# Design review: a minibinder for a creatinase N-terminal domain-containing protein

The target is a creatinase N-terminal domain-containing protein from Eubacteriales, possibly a single domain of it: MKYDSNRENVQIAAAWLREMGYDAWLTATRERSDPAVKAIFGSVVVGSGVYLVTKEGKAYLVANAIDVQEGRDSGVFDESRVYSGNFDEVTRQLFTDTLSGGTDEHPKLICLNYSAENPLADGMKLGLWKKLMKLLPNGCDFRPSTPLYSQLKLD

The starting design is an 80-residue minibinder: NQRPLTPAERAVTATFLRDLLREVDSSDLSPEDAARLKALIREVLRIIERMNSSGSSPELEAEFRKAMRSFLRHLREIGQ

In silico complex, binder last:
Amino acid sequence: MKYDSNRENVQIAAAWLREMGYDAWLTATRERSDPAVKAIFGSVVVGSGVYLVTKEGKAYLVANAIDVQEGRDSGVFDESRVYSGNFDEVTRQLFTDTLSGGTDEHPKLICLNYSAENPLADGMKLGLWKKLMKLLPNGCDFRPSTPLYSQLKLD
Amino acid sequence: NQRPLTPAERAVTATFLRDLLREVDSSDLSPEDAARLKALIREVLRIIERMNSSGSSPELEAEFRKAMRSFLRHLREIGQ
Repeated sequence: MKYDSNRENVQIAAAWLREMGYDAWLTATRERSDPAVKAIFGSVVVGSGVYLVTKEGKAYLVANAIDVQEGRDSGVFDESRVYSGNFDEVTRQLFTDTLSGGTDEHPKLICLNYSAENPLADGMKLGLWKKLMKLLPNGCDFRPSTPLYSQLKLD
Repeated sequence: NQRPLTPAERAVTATFLRDLLREVDSSDLSPEDAARLKALIREVLRIIERMNSSGSSPELEAEFRKAMRSFLRHLREIGQ
């Protein structure tokens, strides 16, 4: 009921990823840096957060102990990982577990939220790019998530 | 990589990279890191413009991937 559209958004995103031949959709936030994560996923991490959807339809959350509970109760995420002062370590491990194995010839194709045309799909800044490059395994390439947003339920 | 950007994805990427150039100017990066990052971003943008004006080709796609990897590697190096 409360999170029905948010659970549906995960499946819409996963189907779109498969249709496009992409491996994952990744949103990383700090200080509420992504304008749309609450509307999309139903819960929000006020501190540093990660929202990851794979083409297999799995959804992952990284959140601090205070913010993680709503995400767990929502039924949106298949796995929620908790950090306490070790955000980078927890996040690196998630990325290693889910996004490893790409090569220059066959990269993992990761959708990120960057767009000049849709402000809801424009959550990437230089600082977040630097953080993601530090934490992601080698062999990742990136695609904009903008076309996905027209299919999501944002209300 | 085997999945080139569509023309629409190239346009979005180019707009994002132009915005990133402006953000680098207001960043706390060292002058050397900022200058190199901007040069790498501009190289990607120049290749996108060639793809848009003359049509994409396997050669241009390889140049784009190489330039993009150089940009991302430098970003990784400065991110530690």

The site combines a nonpolar surface, formed by the target's Tyr114, Leu126, Trp129, Met133, Phe142 and Pro144, with polar residues such as Tyr22, Asp104 and Arg143. The binder meets it with helices 1 and 3 and its N-terminal loop. All structures and effects described here come from a prediction model, and no binding has been measured.

Each candidate carries one binder mutation and is compared with the parent, the best design up to that point.

## 1. N1H

Asn1, at the tip of the binder's N-terminal loop, only grazes the target's Glu105. The histidine candidate scores level with the parent and is not kept. His1 finds no lasting partner, which suggests that this end of the chain contributes little.

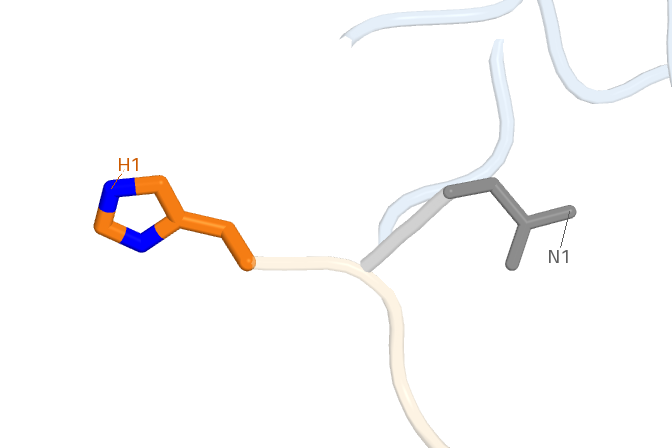
N1H with the old binder overlaid on the new pose, the old side chain gray and the new one orange; target residues, blue in the close-ups, are too distant to appear here. Here and below, any dashes link polar atoms that lie close in one sampled model; the text goes by what most predictions agree on, which may be fewer bonds.

## 2. N1S

The same Asn1, with its marginal contact to the target's Glu105, becomes a smaller serine. Predicted affinity is essentially unchanged, and the parent stays. Ser1 has no steady contact either. Elsewhere, binder Ile78 comes away from the target's Lys130 at no apparent cost.

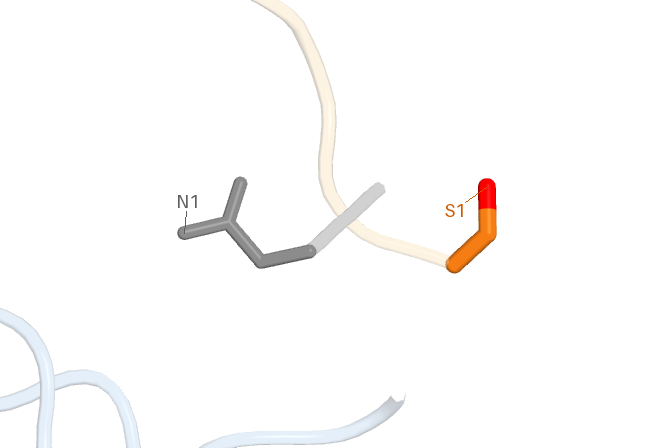
N1S with the old binder overlaid on the new pose and no target residue near enough to draw.

## 3. E23L

Glu23, in binder helix 1, lies against the target's Lys125 and Leu126 and hydrogen-bonds to the Leu126 backbone. Leucine here is neither a better nor a poorer predicted binder, so Glu23 stays. Leu23 cannot make the hydrogen bond and rests on the target's Asp122 instead. Binder Thr13 gains contact with target Tyr114, while Ile78 loses Lys130. The gains and losses may balance, or the hydrogen bond may be worth little.

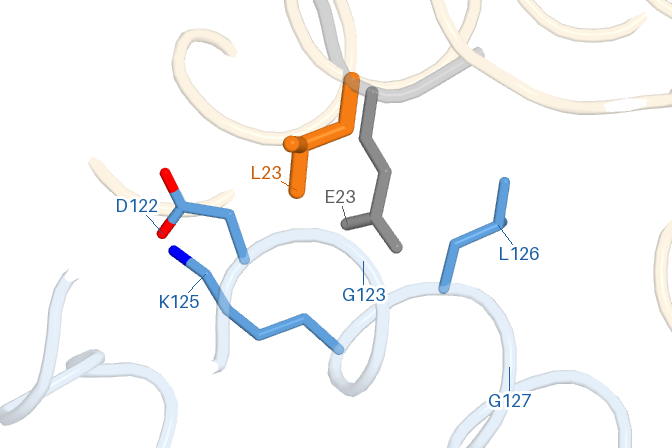
E23L beside target Asp122, Lys125 and Leu126.

## 4. Q2E

Gln2, in the binder's N-terminal loop, brushes the target's Glu105 and His106. With glutamate, the candidate scores about the same as the parent, which is retained. Glu2 packs against the target's Leu109 and forms a salt bridge with Arg143, but it also sits near Asp141. Repulsion between the two acids plausibly cancels the benefit.

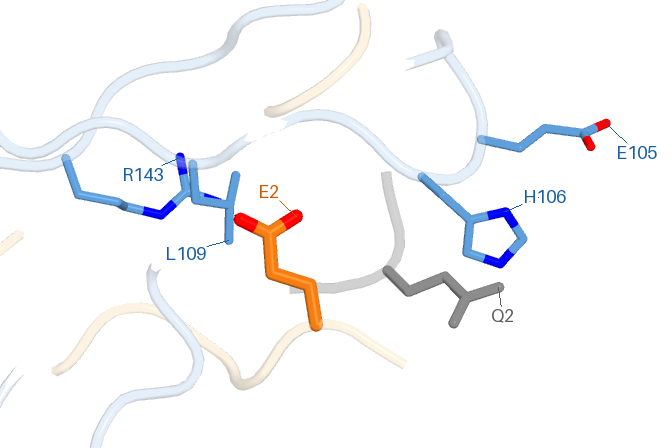
Q2E with target Glu105, His106, Leu109 and Arg143.

## 5. R69Y

Arg69, in binder helix 3, engages the target's Asp104 through packing, a salt bridge and a hydrogen bond to its backbone. Tyrosine is predicted to impair binding and is dropped. The model cannot place this candidate with confidence, so its contacts are unknown. Losing the positive charge opposite an aspartate is a likely cause.

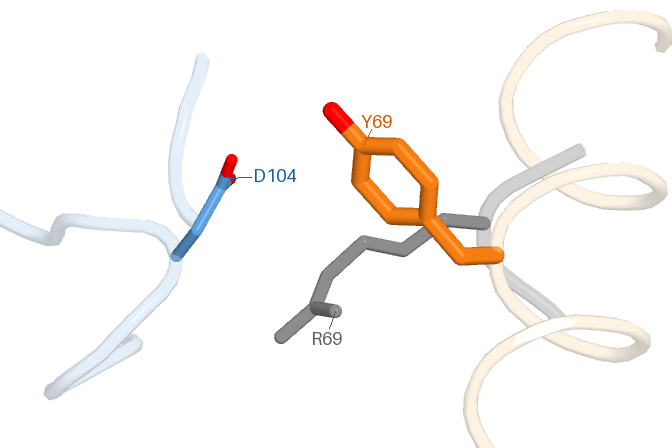
R69Y near target Asp104.

## 6. Q80L

Gln80, the binder's last residue, makes only glancing contact with the target's Lys134. Predicted affinity decreases with leucine, and the parent stands. No reliable binding geometry emerges, and the faint original contact does not explain the loss.

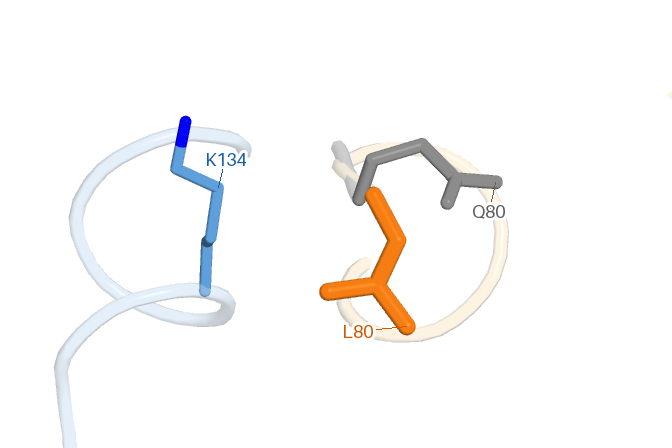
Q80L near target Lys134.

## 7. E23D

This mutation keeps the charge of binder Glu23 but shortens the side chain that reaches the target's Lys125 and the Leu126 backbone. It leaves predicted binding about where it was and is not adopted. Asp23 only skims those two residues, and binder Val12 loses contact with target Tyr114. As leucine is also tolerated, the hydrogen bond from position 23 appears dispensable.

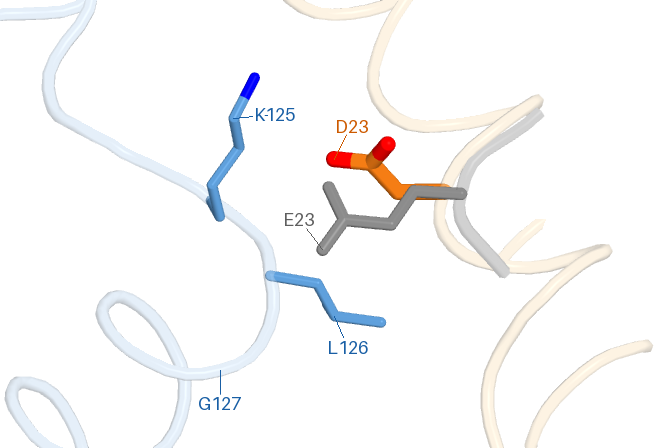
E23D with target Lys125, Leu126 and Gly127.

## 8. R76H

From helix 3, binder Arg76 packs against the target's Met133 and hydrogen-bonds to the backbone of Met133 and Leu136. The histidine candidate is a poorer predicted binder, so arginine remains. Its placement on the target is too uncertain to interpret. Histidine is shorter and mostly uncharged, and probably cannot reach the backbone carbonyls that suit arginine's hydrogen-bond donors.

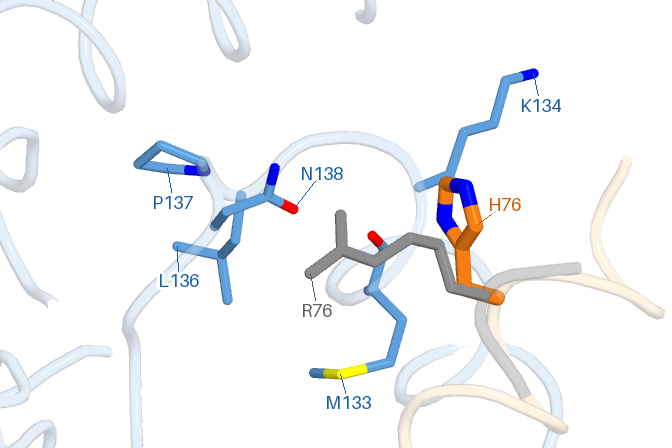
R76H with target Met133, Leu136, Pro137 and Asn138.

## 9. Q2L

Binder Gln2, loosely touching the target's Glu105 and His106, now becomes leucine. The mutation is expected to enhance affinity, and this candidate becomes the parent. Leu2 settles against the target's Pro107 and Leu109. Elsewhere, binder Arg65 gains a hydrogen bond to the backbone of target Asp104 and a salt bridge with Asp141. Glutamate also reached Leu109, so leucine's advantage is probably that it covers this nonpolar patch without bringing a negative charge near Asp141.

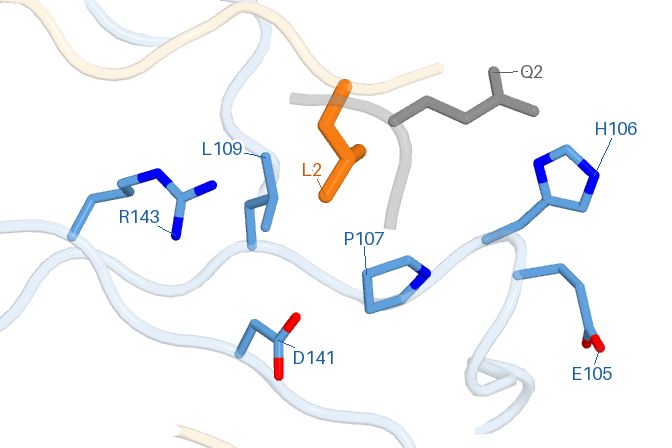
Q2L with target Pro107, Leu109, Asp141 and Arg143 among the surrounding residues.

## 10. L20M

Leu20, in binder helix 1, rests on the target's Leu126. Methionine makes no appreciable difference to predicted affinity and is not carried forward. Met20 keeps Leu126 and also reaches the target's Trp129. However, binder Phe16 loses target Met124, and Arg65 gives up both of its new interactions. The position seems to accept either nonpolar side chain.

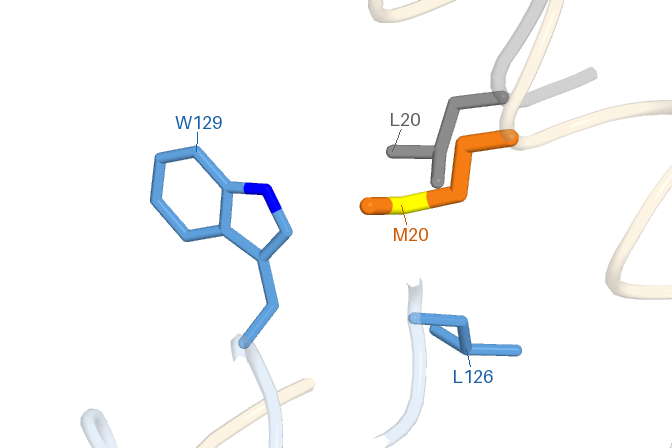
L20M with target Leu126 and Trp129.

## 11. L20P

Proline replaces the same binder Leu20 that covers the target's Leu126. This candidate scores far below the parent and is discarded. The model finds no dependable arrangement for the complex. Proline lacks the backbone amide hydrogen that a helix needs, so it likely distorts helix 1 as well as shrinking the nonpolar contact.

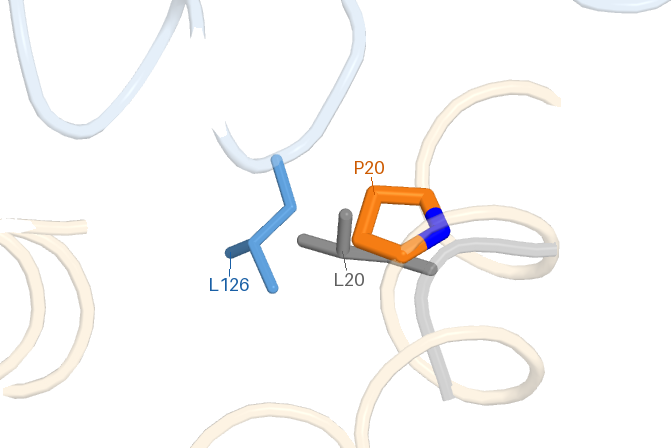
L20P near target Leu126, with the variant overlaid on the earlier design's pose.

## 12. R69K

In the current parent, binder Arg69 simply packs against the target's Asp104. With lysine, predicted affinity holds steady, and arginine is kept. Lys69 preserves the packing and forms a salt bridge with Asp104, while binder Phe16 and Arg65 lose their contacts with target Met124 and Asp141, respectively. Either long, positive side chain appears to suit this acidic spot.

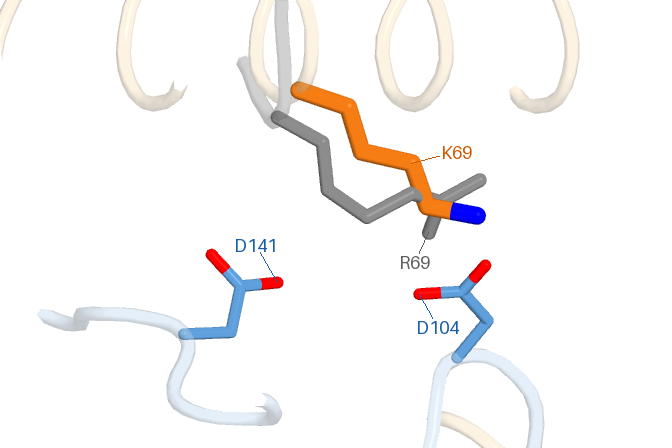
R69K with target Asp104 and Asp141.

## 13. R69Y

Tyrosine again replaces binder Arg69 against the target's Asp104, this time with Leu2 present. The mutation is expected to reduce affinity here too, and the parent is unchanged. Tyr69 still packs on Asp104 but cannot pair with its charge. The salt bridge from binder Arg65 to target Asp141 also goes, but lysine lost it without penalty, so the missing charge at position 69 is the likelier explanation.

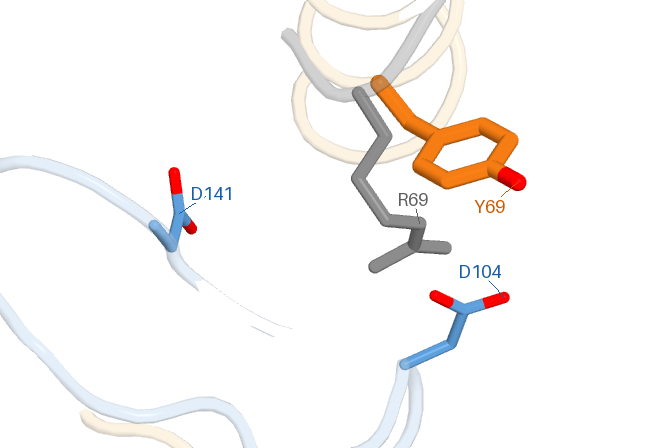
R69Y with target Asp104 and Asp141.

## 14. I78V

Ile78, late in binder helix 3, has only a slight contact with the target's Lys130 in this parent. Valine scores on a par with it and is not retained. Val78 touches Lys130 just as lightly, suggesting that the deleted carbon does little. The bridge between binder Arg65 and target Asp141 disappears again without evident effect.

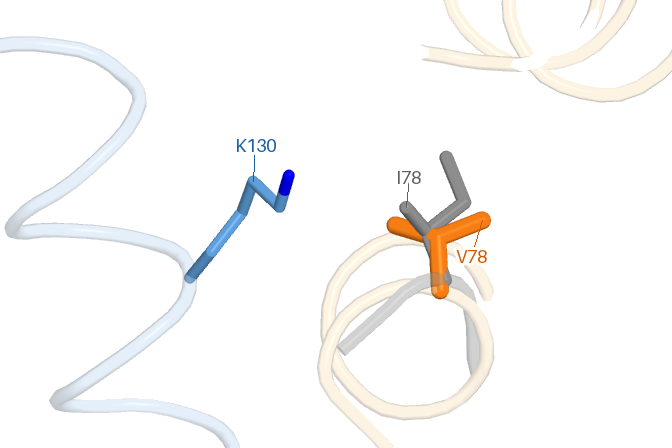
I78V near target Lys130.

## 15. E9H

Glu9, early in binder helix 1, hydrogen-bonds to the target's Tyr22 and packs against Pro144. Histidine lowers predicted affinity, so glutamate stays. His9 contacts the target's Arg143 and Pro144 but makes no hydrogen bond to Tyr22. Binder Arg3 also loses Tyr22, bonding to the backbone of target Glu19 instead. The Phe16 and Arg65 contacts lost in candidate 12 go here too, but were harmless losses there. Disrupted hydrogen bonding around Tyr22 is therefore the more plausible cause.

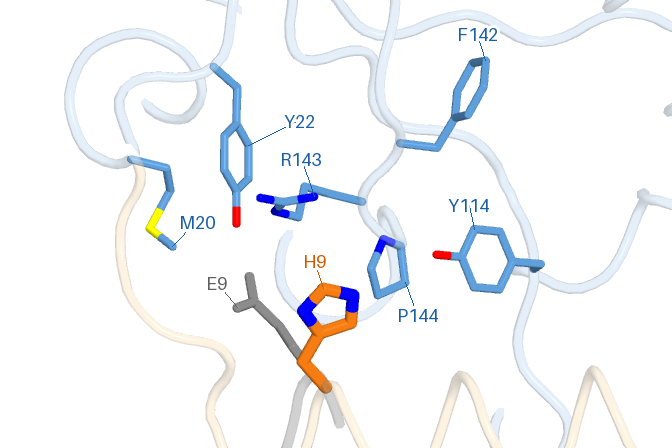
E9H with target Tyr22, Arg143 and Pro144 among its neighbors.

## 16. L72T

Leu72, in binder helix 3, sits on the target's nonpolar Trp129, Met133 and Phe142. Threonine is predicted to improve binding, making this candidate the new parent. Thr72 keeps Met133 and Phe142 but loses Trp129. Binder Arg69 takes over from Arg65, hydrogen-bonding to the backbone of target Asp104 and pairing with Asp141. The smaller side chain may let helix 3 seat more comfortably, although the contacts alone do not establish why it helps.

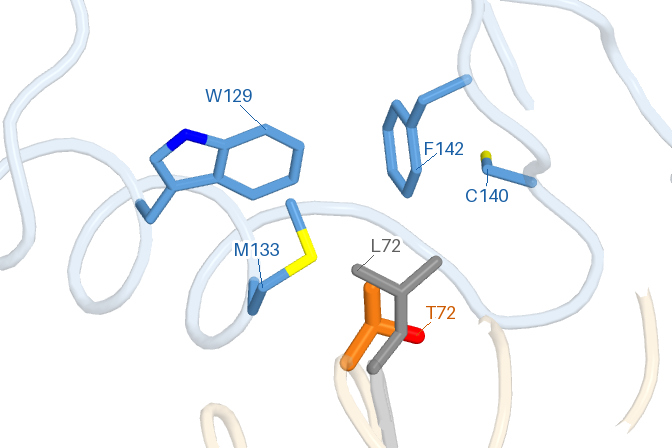
L72T with target Trp129, Met133, Cys140 and Phe142.

## 17. F16M

Phe16, in binder helix 1, packs against the target's Tyr114 and Trp129. With methionine, predicted affinity increases greatly, and the candidate takes over as parent. Met16 keeps both aromatic partners. Binder Leu20 now also reaches target Lys125 and Trp129, and Arg69 packs on Asp141. In exchange, binder Leu2 loses target Pro107, and Arg3 loses a hydrogen bond to the backbone of target Met20. A flexible side chain probably fits against the two rings better than a rigid phenyl group, letting neighboring residues close in.

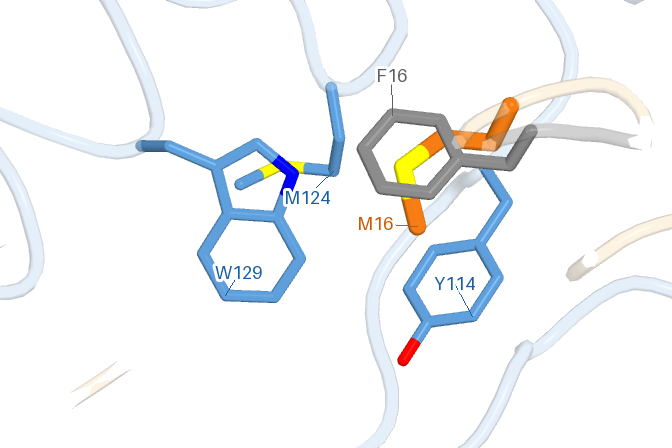
F16M with target Tyr114, Met124 and Trp129.

## 18. T13S

Thr13, one helical turn from binder Met16, packs against the target's Tyr114. Serine yields a comparable predicted binder, and threonine is retained. Ser13 maintains the contact, and binder Val12 joins it on Tyr114, while binder Arg73 loses a salt bridge with target Asp104. Threonine's methyl group seems unnecessary here.

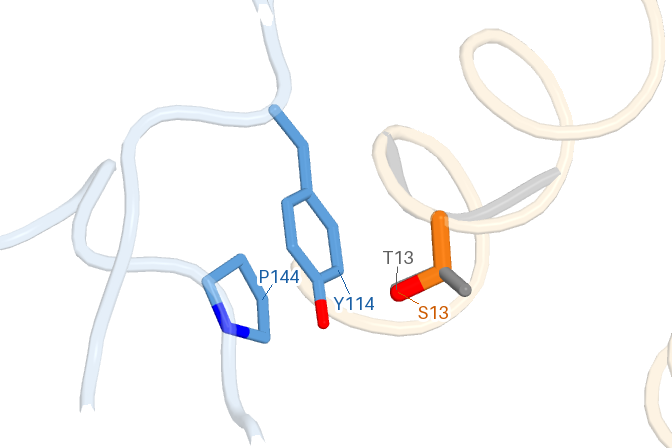
T13S with target Tyr114 and Pro144.

## 19. T15S

Thr15, in binder helix 1, touched the target's Ala116 in the starting design but has no persistent partner in this parent. Predicted affinity barely moves with serine, so the parent stands. Ser15 makes no steady contact either, consistent with a position at the edge of the interface.

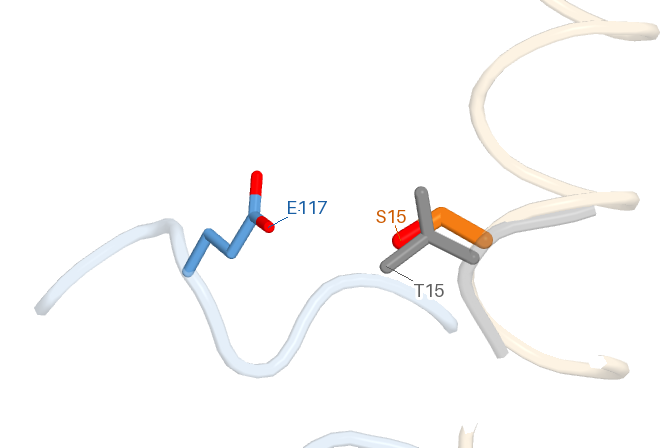
T15S near target Glu117.

## The final design

The best design is candidate 17, which carries Q2L+F16M+L72T: NLRPLTPAERAVTATMLRDLLREVDSSDLSPEDAARLKALIREVLRIIERMNSSGSSPELEAEFRKAMRSFTRHLREIGQ

It scores far above the starting design, and its interface is predicted with confidence.

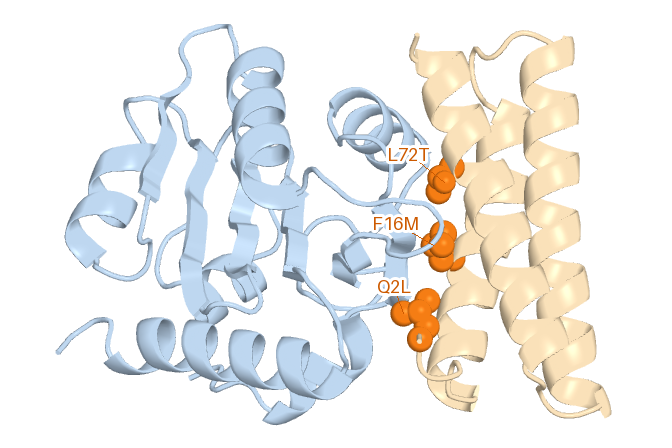
The final complex, with the target in pale blue, the binder in pale orange and the side chains that differ from the start as orange spheres.

## What this target wants

The predictions favor a close nonpolar fit around the target's Trp129, which in the final design touches binder Met16, Leu20, Phe71, Thr72 and Leu75. More bulk is not necessarily better: flexible methionine is preferred to phenylalanine at binder position 16, and small threonine to leucine at 72. Position 20 accepts leucine or methionine against target Leu126, and position 2 favors leucine against target Leu109.

Around that core, the model favors specific polar partners. Binder position 69 needs a positive side chain, arginine or lysine, near target Asp104 and Asp141. Arg76 is worth keeping for its hydrogen bonds to the target's Met133, Leu136, Pro137 and Asn138. Glu9 is preferred beside target Pro144, although in the final design it is binder Arg3 that holds Tyr22. Binder positions 1, 13, 15, 23 and 78 tolerate the mutations tried.

The predictions argue most strongly against proline at binder position 20. They also disfavor tyrosine at 69, histidine at 9 or 76 and, for reasons the contacts leave unclear, leucine at 80.